# Tuning a minibinder against ribose-5-phosphate isomerase A

The target is ribose-5-phosphate isomerase A from Candidatus Altarchaeales.

Target sequence: MDENKLNELRKISGYEAAKFVENNFVVGLGTGRNARCFIDALAERINTENLNITSVPTSKGSEKYASEKGIKIKDMNEILNAETDKNKTYIDIDVDGADQVAEDFSLIKGYGGALTREKVIAKTAKKFICVVDETKISETKKLDVLIPVEVIPFAVNYVRHELKKRYNVNCMVMNKKDKDEIFTTDNGNFIILADFGEISNPKKLEDELNLISGVIENGIFAKRKPDIIIVGRENGVEILKFKNKKDYKKSTK

Starting binder: MRRYDFTLYGNPEPEAIRRFIEKLVKILLEDDDDDDGEYEVSPEVRPGPDGELHLRLDFRPVSDR

The predicted pose of the binder on its target:
């Protein structure tokens, strides 16, 4: 599938997600090409419908992109004010892409280096919508790509050693594109890419990685999954909704 | 031509290294927004002084005929 066709599929999913935004929403803005298509669609709606939207970006890159499109930016710490208005400070909707989507709605995110802010925003949001083109849907139905792990620079070698000791996996420290220079996240941290193969229990692995001293966060989104996955396909948009197993158990009694 | 240099740590088994490289190549090819060309990828693995492996990936356009 050529790049022009992929961009069409990204537009389809992004524009569909923009329809979920209502006036006066606080909107989480994802990082990456799929998320940028949503930002484009949101900017169009703001301009044509005169919407009052406040946004919280997942990265400096998304902040710059959205600001250039005229979307109002607000600091995360202004959104979540614990002292005076606990319910009013939540994010209404977060829209973000993924590097892989599994059948159980778990995701891999973080090849752009924004995974920590992405997860914080997703956890704060009342609704989390994942926008992808069809190439991001796992062929094995499981998470099986490289896992990004954000680590403080002080601990990078310790974390590499622990990954080998605990899991015997291959890993590397992410470099800047086309450079012999280590990539630094917006938070001042490093990213380790690690190969766990096919992940049988993504929720357990998400927890275990975060227990290693020096790890800030990892790219497995299995504890906070999207409520909706919007897939751009050649034959149109597909909308997948996460079914609550708690409701299923109630109905079978 | 594009060239990437990495330091690889962990499992030294050749099949595990090959799988890591395949996954990394897929990430690198998908991350290039402005390039829809076909590439021939030439991986090279060399031992490092402290037991790590040095990985070099060369991406050469196939359309250059």
């Amino acid at each position: 599938m050529d790049e022009n066709k992929l961009n069409e599929l990204r537009k389809i999913s992004g524009y569909e997600a923009a329809k979920f935004v209502e006036n006066n929403f606080v909107v989480g803005l994802g990082t990456g090409r799929n998320a940028r298509c949503f930002i484009d669609a949101l900017a169009e709606r703001i301009n044509t419908e005169n919407l009052n939207i406040t946004s919280v970006p997942t990265s400096k890159g998304s902040e710059k992109y959205a600001s250039e499109k005229g979307i109002k930016i607000k600091d995360m710490n202004e959104i979540l004010n614990a002292e005076t208005d606990k319910n009013k400070t939540y994010i209404d909707i977060d829209v973000d892409g993924a590097d892989q989507v599994a059948e159980d709605f778990s995701l891999i995110k973080g090849y752009g280096g924004a995974l920590t802010r992405e997860k914080v925003i997703a956890k704060t949001a009342k609704k989390f919508i994942c926008v992808v083109d069809e190439t991001k849907i796992s062929e094995t139905k499981k998470l099986d790509v490289l896992i990004p792990v954000e680590v403080i620079p002080f601990a990078v070698n310790y974390v590499r050693h622990e990954l080998k000791k605990r899991y015997n996996v291959n890993c590397m420290v992410m470099n800047k594109k086309d450079k012999d220079e280590i990539f630094t996240t917006d938070n001042g941290n490093f990213i380790i890419l690690a190969d766990f193969g096919e992940i049988s229990n993504p929720k357990k692995l998400e927890d275990e990685l975060n227990l290693i001293s020096g790890v800030i966060e990892n790219g497995i989104f299995a504890k906070r999954k999207p409520d909706i996955i919007i897939v751009g396909r050649e034959n149109g948009v597909e909308i997948l909704k996460f079914k609550n197993k708690k409701d299923y158990k109630k109905s079978t009694k | 031509m594009r060239r990437y240099d990495f330091t690889l740590y962990g499992n030294p088994e050749p099949e595990a290294i090959r799988r890591f490289i395949e996954k990394l190549v897929k990430i690198l090819l998908e991350d290039d927004d402005d390039d829809d060309g076909e590439y021939e990828v030439s991986p090279e693995v060399r031992p490092g002084p402290d037991g790590e492996l040095h990985l070099r990936l060369d991406f050469r356009p196939v359309s250059d005929r």

All structures and outcomes here come from a model's predictions, and none has been measured experimentally.

## Step 1: p.Phe20Arg and p.Ile27Gln

Per the model, p.Phe20Arg with p.Ile27Gln probably lowers affinity sharply. Both positions sit on the binder's helix: Phe20 rests against target Leu146, Asn170, Cys171, Met172 and Asp195, and Ile27 against target Tyr111 and Leu146. The variant cannot be placed reliably, plausibly because polar groups are costly to bury on this largely nonpolar surface. The starting sequence remains the working design.

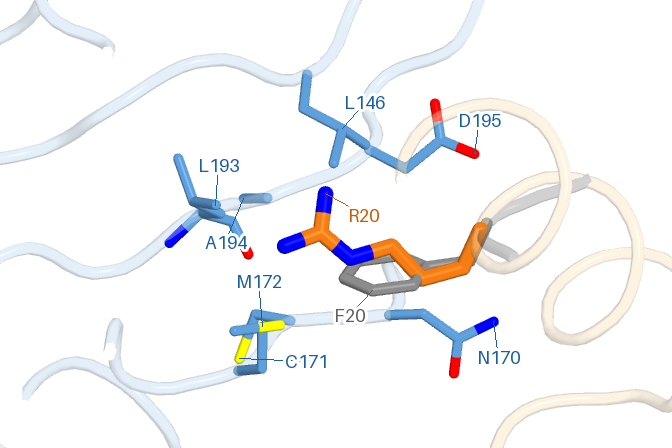
Binder p.Phe20Arg, overlaid on the earlier pose near target Leu146, Met172 and Asp195, with the old side chain gray, the new one orange and target residues blue. Only one of the repeated predictions is pictured each time, with dashes for its possible hydrogen bonds; the text follows the consensus of the predictions, so the two can differ.

## Step 2: p.Phe6Ile and p.Phe20Lys

Set against the working design, the variant with p.Phe6Ile and p.Phe20Lys shows far inferior predicted binding and is dropped. Phe6, on the binder's first strand, shares target Met172 with binder Phe20. No dependable pose emerges once both rings are gone. Methionine pairs well with aromatic rings, which may explain the loss, though the substitutions cannot be judged separately.

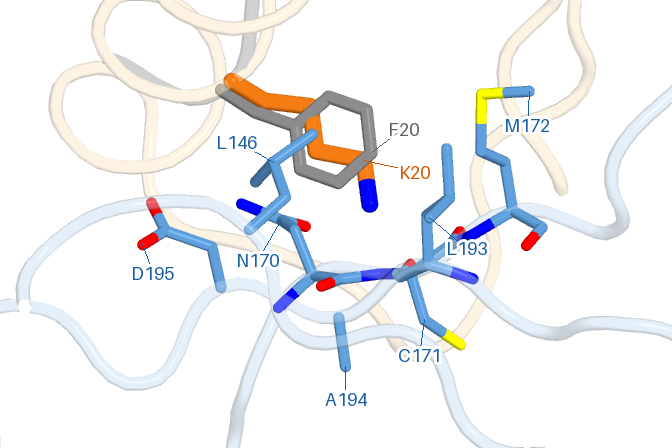
Binder p.Phe20Lys, overlaid on the earlier pose near target Leu146, Met172 and Asp195.

## Step 3: p.Phe20Leu and p.Asp31Tyr

With p.Phe20Leu and p.Asp31Tyr, the binder is predicted to rank far below the working design. Asp31, late in the binder's helix, only grazes target Arg33 and Lys177, and the variant's placement is uncertain. Leucine keeps binder position 20 hydrophobic but lacks the broad, flat ring, so shape may matter there. The tyrosine could also contribute.

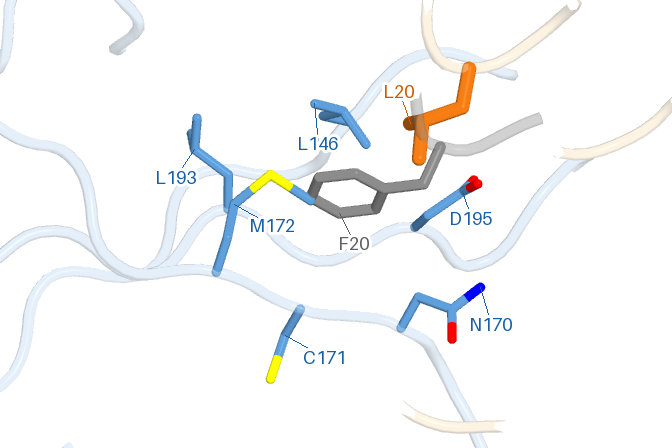
Binder p.Phe20Leu beside target Leu146, Cys171 and Met172.

## Step 4: p.Lys23His and p.Asp31Ala

The model suggests that p.Lys23His with p.Asp31Ala greatly lowers affinity. Lys23, on the binder's helix, forms a salt bridge with target Asp195 and a hydrogen bond to the target's Asp144 backbone. Histidine lies against target Val145 and Leu146 but makes neither bond, probably because it is shorter and mostly uncharged. Binder Ala31 has no lasting contact. Elsewhere, binder Tyr4 and Asn11 lose hydrogen bonds, and the contacts gained apparently do not compensate.

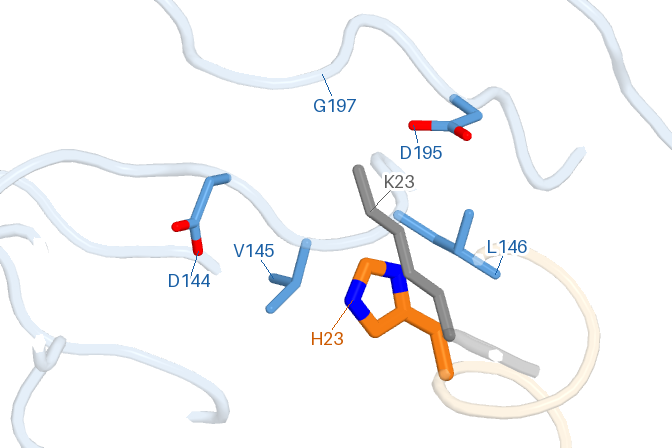
Binder p.Lys23His beside target Asp144, Val145, Leu146 and Asp195.

## Step 5: p.Leu8Ile and p.Asn11Gln

Compared with the working design, p.Leu8Ile with p.Asn11Gln gives much poorer computed binding. Binder Leu8, on the first strand, touches target Asn170 and Cys171. Asn11, in the following loop, meets target Asn168 and shares a backbone hydrogen bond with target Asn170. Both substitutions look conservative, yet no convincing complex results. Branching nearer the backbone or a longer amide may disturb a close fit.

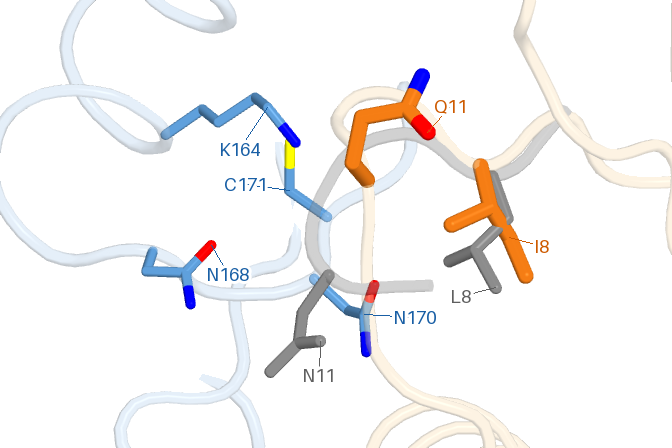
Binder p.Asn11Gln and p.Leu8Ile, overlaid on the earlier pose near target Asn168, Asn170 and Cys171.

## Step 6: p.Arg19Thr and p.Phe20Tyr

With p.Arg19Thr and p.Phe20Tyr, the binder likely ranks far below the working design, and the model cannot settle on a pose. Arg19, on the binder's helix, only brushes target Asp195, so suspicion falls more on its neighbor. Tyrosine keeps the ring but adds a hydroxyl that may lack room or a partner, although this pair does not isolate that effect.

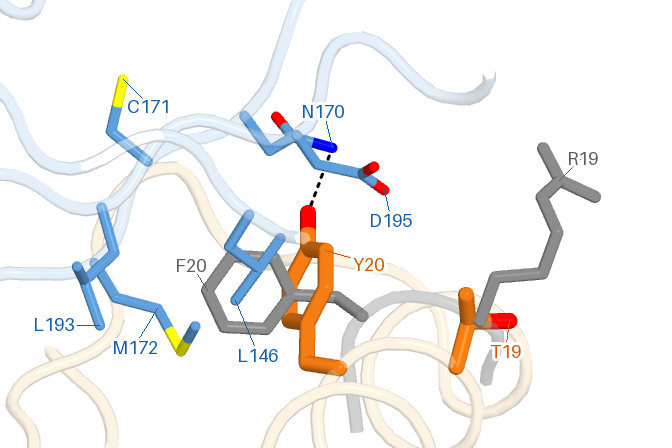
Binder p.Phe20Tyr and p.Arg19Thr beside target Leu146, Met172 and Asp195.

## Step 7: p.Ala16Val and p.Asp36Trp

According to the model, p.Ala16Val with p.Asp36Trp probably cuts affinity heavily. Ala16, on the binder's helix, has a backbone hydrogen bond with target Asn170, while binder loop residue Asp36 hardly reaches target Glu3. The variant has no trustworthy placement. Valine is bulkier and less suited to helices than alanine, so it might spoil that close approach, and a large tryptophan might disturb the loop.

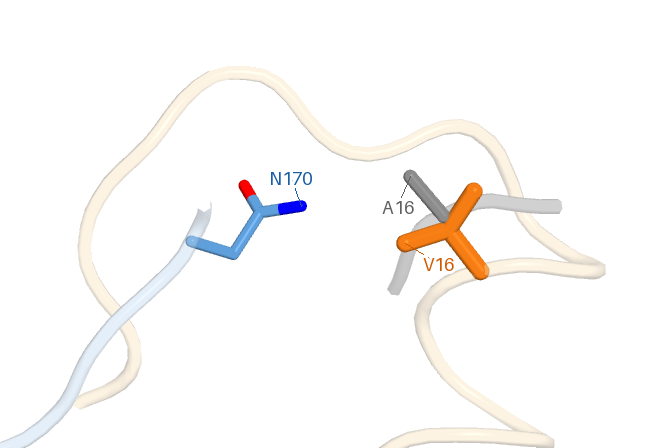
Binder p.Ala16Val beside target Asn170.

## Step 8: p.Asp31Arg and p.Asp34Ala

Set against the working design, the variant with p.Asp31Arg and p.Asp34Ala has superior predicted binding, and both substitutions are carried forward. Binder Arg31 lies against target Lys177, which the aspartate only skimmed. Binder loop position 34 has no stable contact before or after.

Elsewhere, binder Tyr9 gains a hydrogen bond to target His161 and binder Glu52 a salt bridge with target Arg160, although binder Asp5 now sits near the like-charged target Asp180. Arginine's reach may help, as may thinning out the binder's run of mutually repelling aspartates.

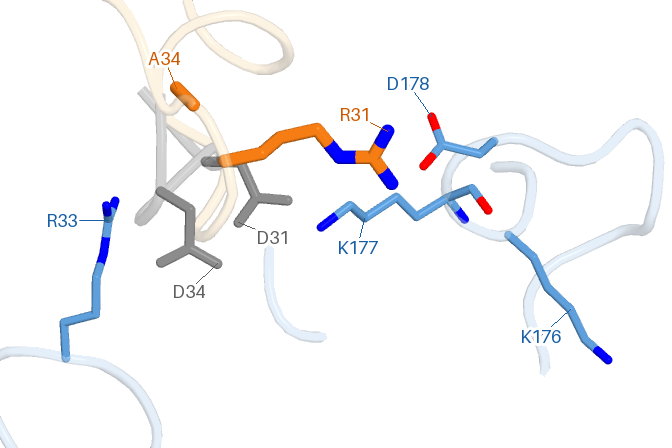
Binder p.Asp31Arg and p.Asp34Ala with target Arg33, Lys177 and Asp178.

## Step 9: p.Tyr9Trp and p.Phe20Leu

With p.Tyr9Trp and p.Phe20Leu, the binder is expected to rank far below the new working design. Binder Tyr9 pairs its strand backbone with that of target Cys171 and nestles against target Arg160, His161 and Lys164. The variant yields no reliable pose. Tryptophan may be too large here, but leucine at position 20 also accompanies the loss in step 3 and could suffice.

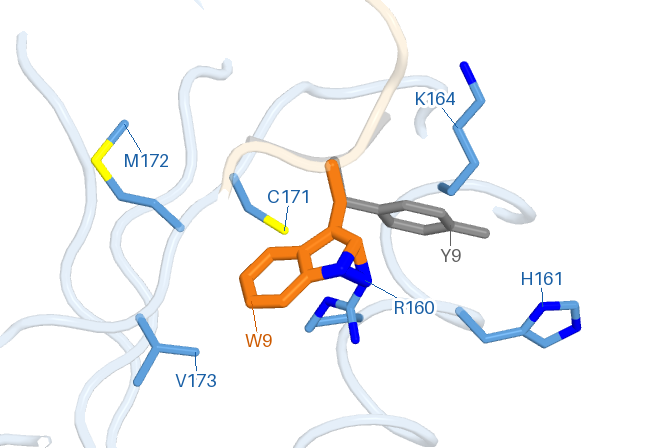
Binder p.Tyr9Trp beside target Arg160, His161, Lys164 and Cys171.

## Step 10: p.Leu8Lys and p.Ile27Val

Per the model, p.Leu8Lys with p.Ile27Val probably lowers affinity by a wide margin. Binder Val27 still meets target Tyr111 and Leu146, whereas binder Lys8 gives up target Asn170 and scarcely reaches target Lys164. The binder shifts, and its Phe6 leaves target Met172. The lysine seems the likelier cause, since it brings a charge into a closely fitted strand.

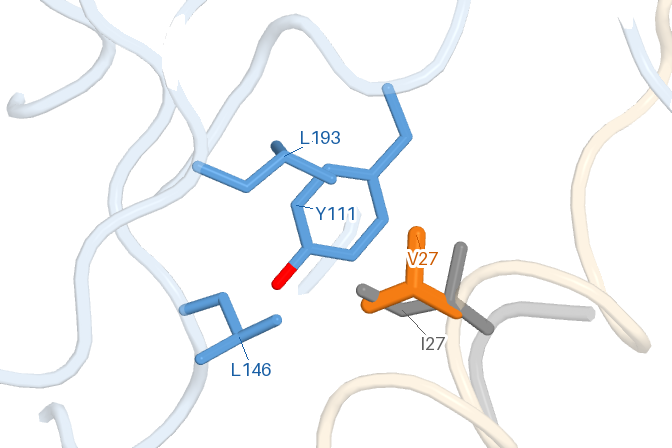
Binder p.Ile27Val beside target Tyr111, Leu146 and Leu193.

## Step 11: p.Tyr4Phe and p.Arg31Tyr

Against the working design, p.Tyr4Phe with p.Arg31Tyr gives inferior modelled binding. Without its hydroxyl, binder strand position 4 loses the hydrogen bond to target Asp178. Binder Tyr31 keeps contact with target Lys177 and adds a backbone hydrogen bond to it. Binder Arg2 gains a salt bridge with target Asp178, while binder Glu52 loses its own with target Arg160. These mixed changes do not clearly explain the decline.

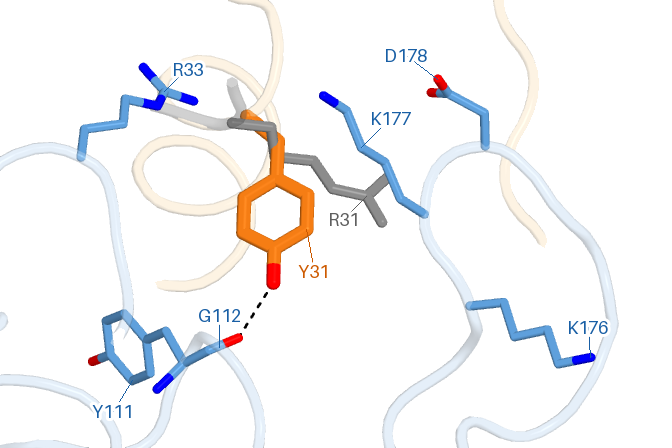
Binder p.Arg31Tyr beside target Arg33, Tyr111 and Lys177.

## Step 12: p.Asp33Ile and p.Asp36Arg

With p.Asp33Ile and p.Asp36Arg, the binder is predicted to rank above the working design, and both loop substitutions are kept. Binder Asp33 only grazes target Lys177, and isoleucine finds no regular partner. Binder Arg36 turns an idle position into a salt bridge with target Glu3, despite nearby target Arg10 and Arg33.

Binder Arg2 and Arg19 also gain salt bridges, with target Asp178 and Asp195 respectively. The new charge pairs and a less acidic loop plausibly both help, but neither substitution can be credited alone.

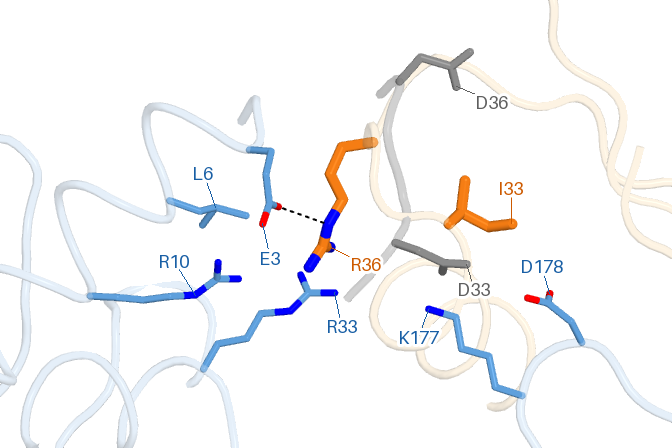
Binder p.Asp36Arg and p.Asp33Ile with target Glu3, Arg10, Arg33 and Lys177.

## Step 13: p.Asp32Arg and p.Arg36Pro

The model indicates that p.Asp32Arg with p.Arg36Pro probably lowers affinity steeply. Asp32, at the end of the binder's helix, touches target Lys177 but lies near target Asp178, so reversing its charge could swap one repulsion for another. The variant cannot be positioned with confidence. Proline cannot keep the salt bridge to target Glu3 and may also constrain the loop unfavorably.

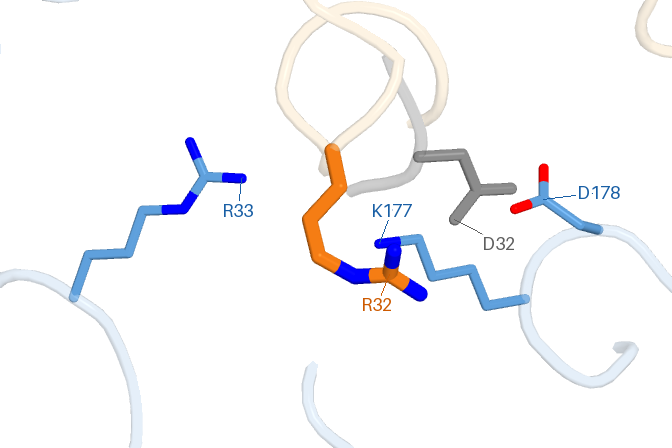
Binder p.Asp32Arg, overlaid on the earlier pose near target Arg33, Lys177 and Asp178.

## Step 14: p.Phe6Ile and p.Asp32Arg

Set beside the working design, the variant with p.Phe6Ile and p.Asp32Arg has weaker predicted binding. Binder Arg32 trades contact with target Lys177 for a salt bridge with target Asp178. Binder Ile6 retains target Met172 but loses target Asn175, whose backbone also loses its hydrogen bond from binder Arg31. The salt bridge apparently does not repay the looser hold on this target loop.

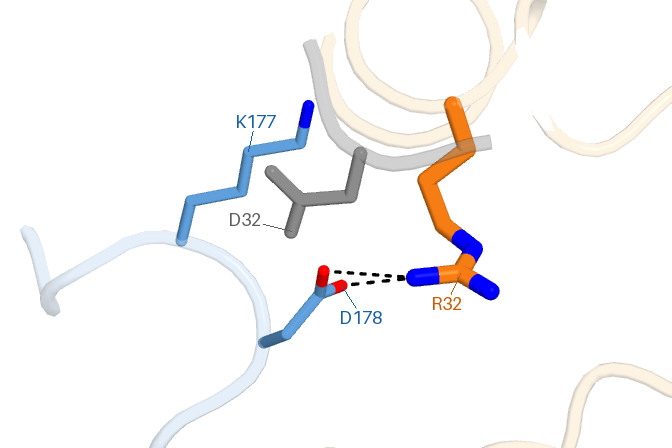
Binder p.Asp32Arg beside target Lys177 and Asp178.

## Step 15: p.Asp32Arg and p.Asp35Pro

With p.Asp32Arg and p.Asp35Pro, the binder likely ranks far below the working design in the model. Binder loop residue Asp35 has only a glancing contact with target Glu3, yet the variant has no credible pose. Arg32 fares worse alongside either loop proline than in step 14, which hints that this binder loop needs backbone freedom.

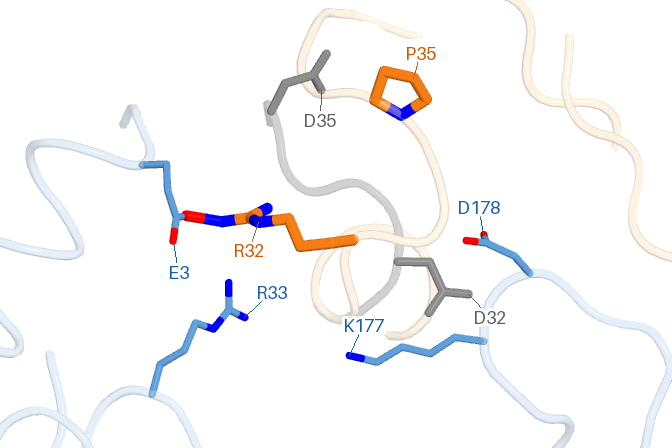
Binder p.Asp32Arg and p.Asp35Pro with target Glu3, Arg33, Lys177 and Asp178.

## Step 16: p.Arg19Trp and p.Phe20Leu

Per the model, p.Arg19Trp with p.Phe20Leu probably reduces affinity severely. Binder Arg19 now forms a salt bridge with target Asp195, which tryptophan cannot supply, and leucine again removes the ring lying against target Leu146 and Met172. No clear binding mode remains, and either loss could be responsible.

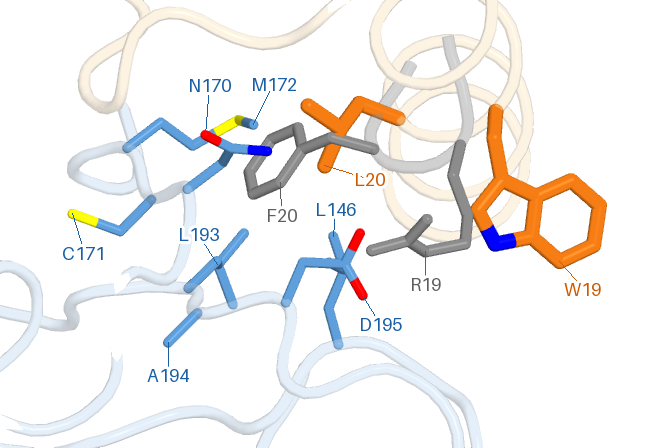
Binder p.Phe20Leu and p.Arg19Trp beside target Leu146, Met172 and Asp195.

## Step 17: p.Arg2Ile and p.Ile27Val

Compared with the working design, p.Arg2Ile with p.Ile27Val gives about the same predicted binding and is not adopted. Binder strand position 2 loses its salt bridge with target Asp178. Binder Val27 keeps target Tyr111 but lets go of target Leu146, which binder Leu24 picks up. The salt bridge may be dispensable, and a hydrophobic neighbor seems able to cover for the smaller valine.

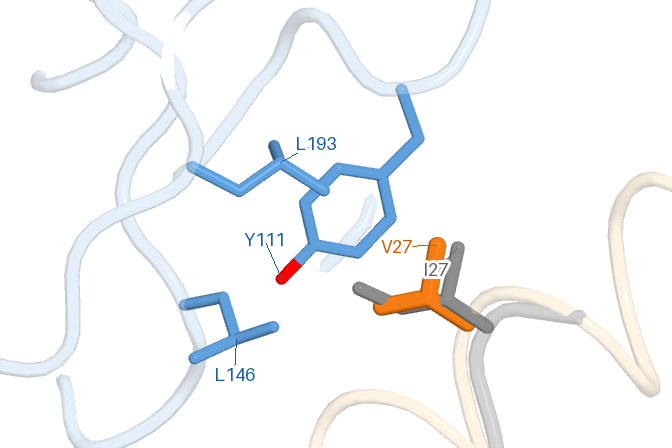
Binder p.Ile27Val beside target Tyr111, Leu146 and Leu193.

## What this target wants from a binder

The best design comes from step 12 and carries p.Asp31Arg, p.Asp33Ile, p.Asp34Ala and p.Asp36Arg. It is predicted to bind far better than the start, with a confidently modelled interface.

Final binder: MRRYDFTLYGNPEPEAIRRFIEKLVKILLERDIADRGEYEVSPEVRPGPDGELHLRLDFRPVSDR

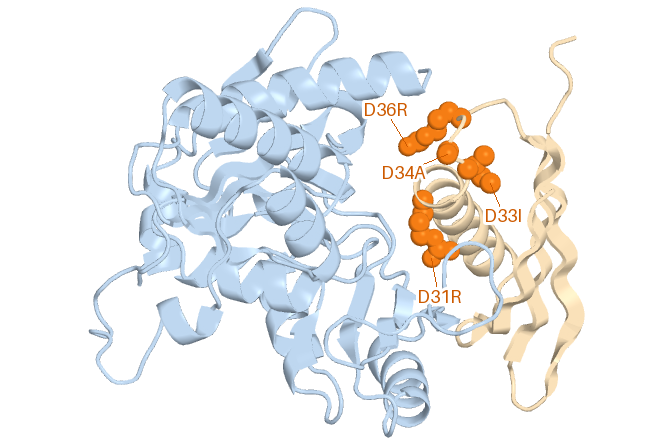
The whole final complex, with the target pale blue, the binder pale orange and side chains that differ from the start as orange spheres.

The predictions favor a hydrophobic center, with binder Phe20 against target Leu146 and Met172, supported by binder Phe6, Leu24 and a branched nonpolar residue at 27. Every variant replacing Phe20, even with leucine or tyrosine, ranks far lower, though each carries a second substitution.

Around that center, they favor keeping binder Leu8, Tyr9 and Asn11 along the target surface near Asn170 and Cys171, with a small residue at binder position 16. Long, positive side chains at binder 19 and 23 suit target Asp195, and binder Glu52 complements target Arg160.

The predicted gains come from making the binder's helix end and following loop less acidic, with arginines at 31 and 36 and neutral residues at 33 and 34, while retaining Asp32. Judging from paired substitutions, the things to avoid in the binder are charge at 8 or 20, histidine at 23, arginine at 32 and proline at 35 or 36.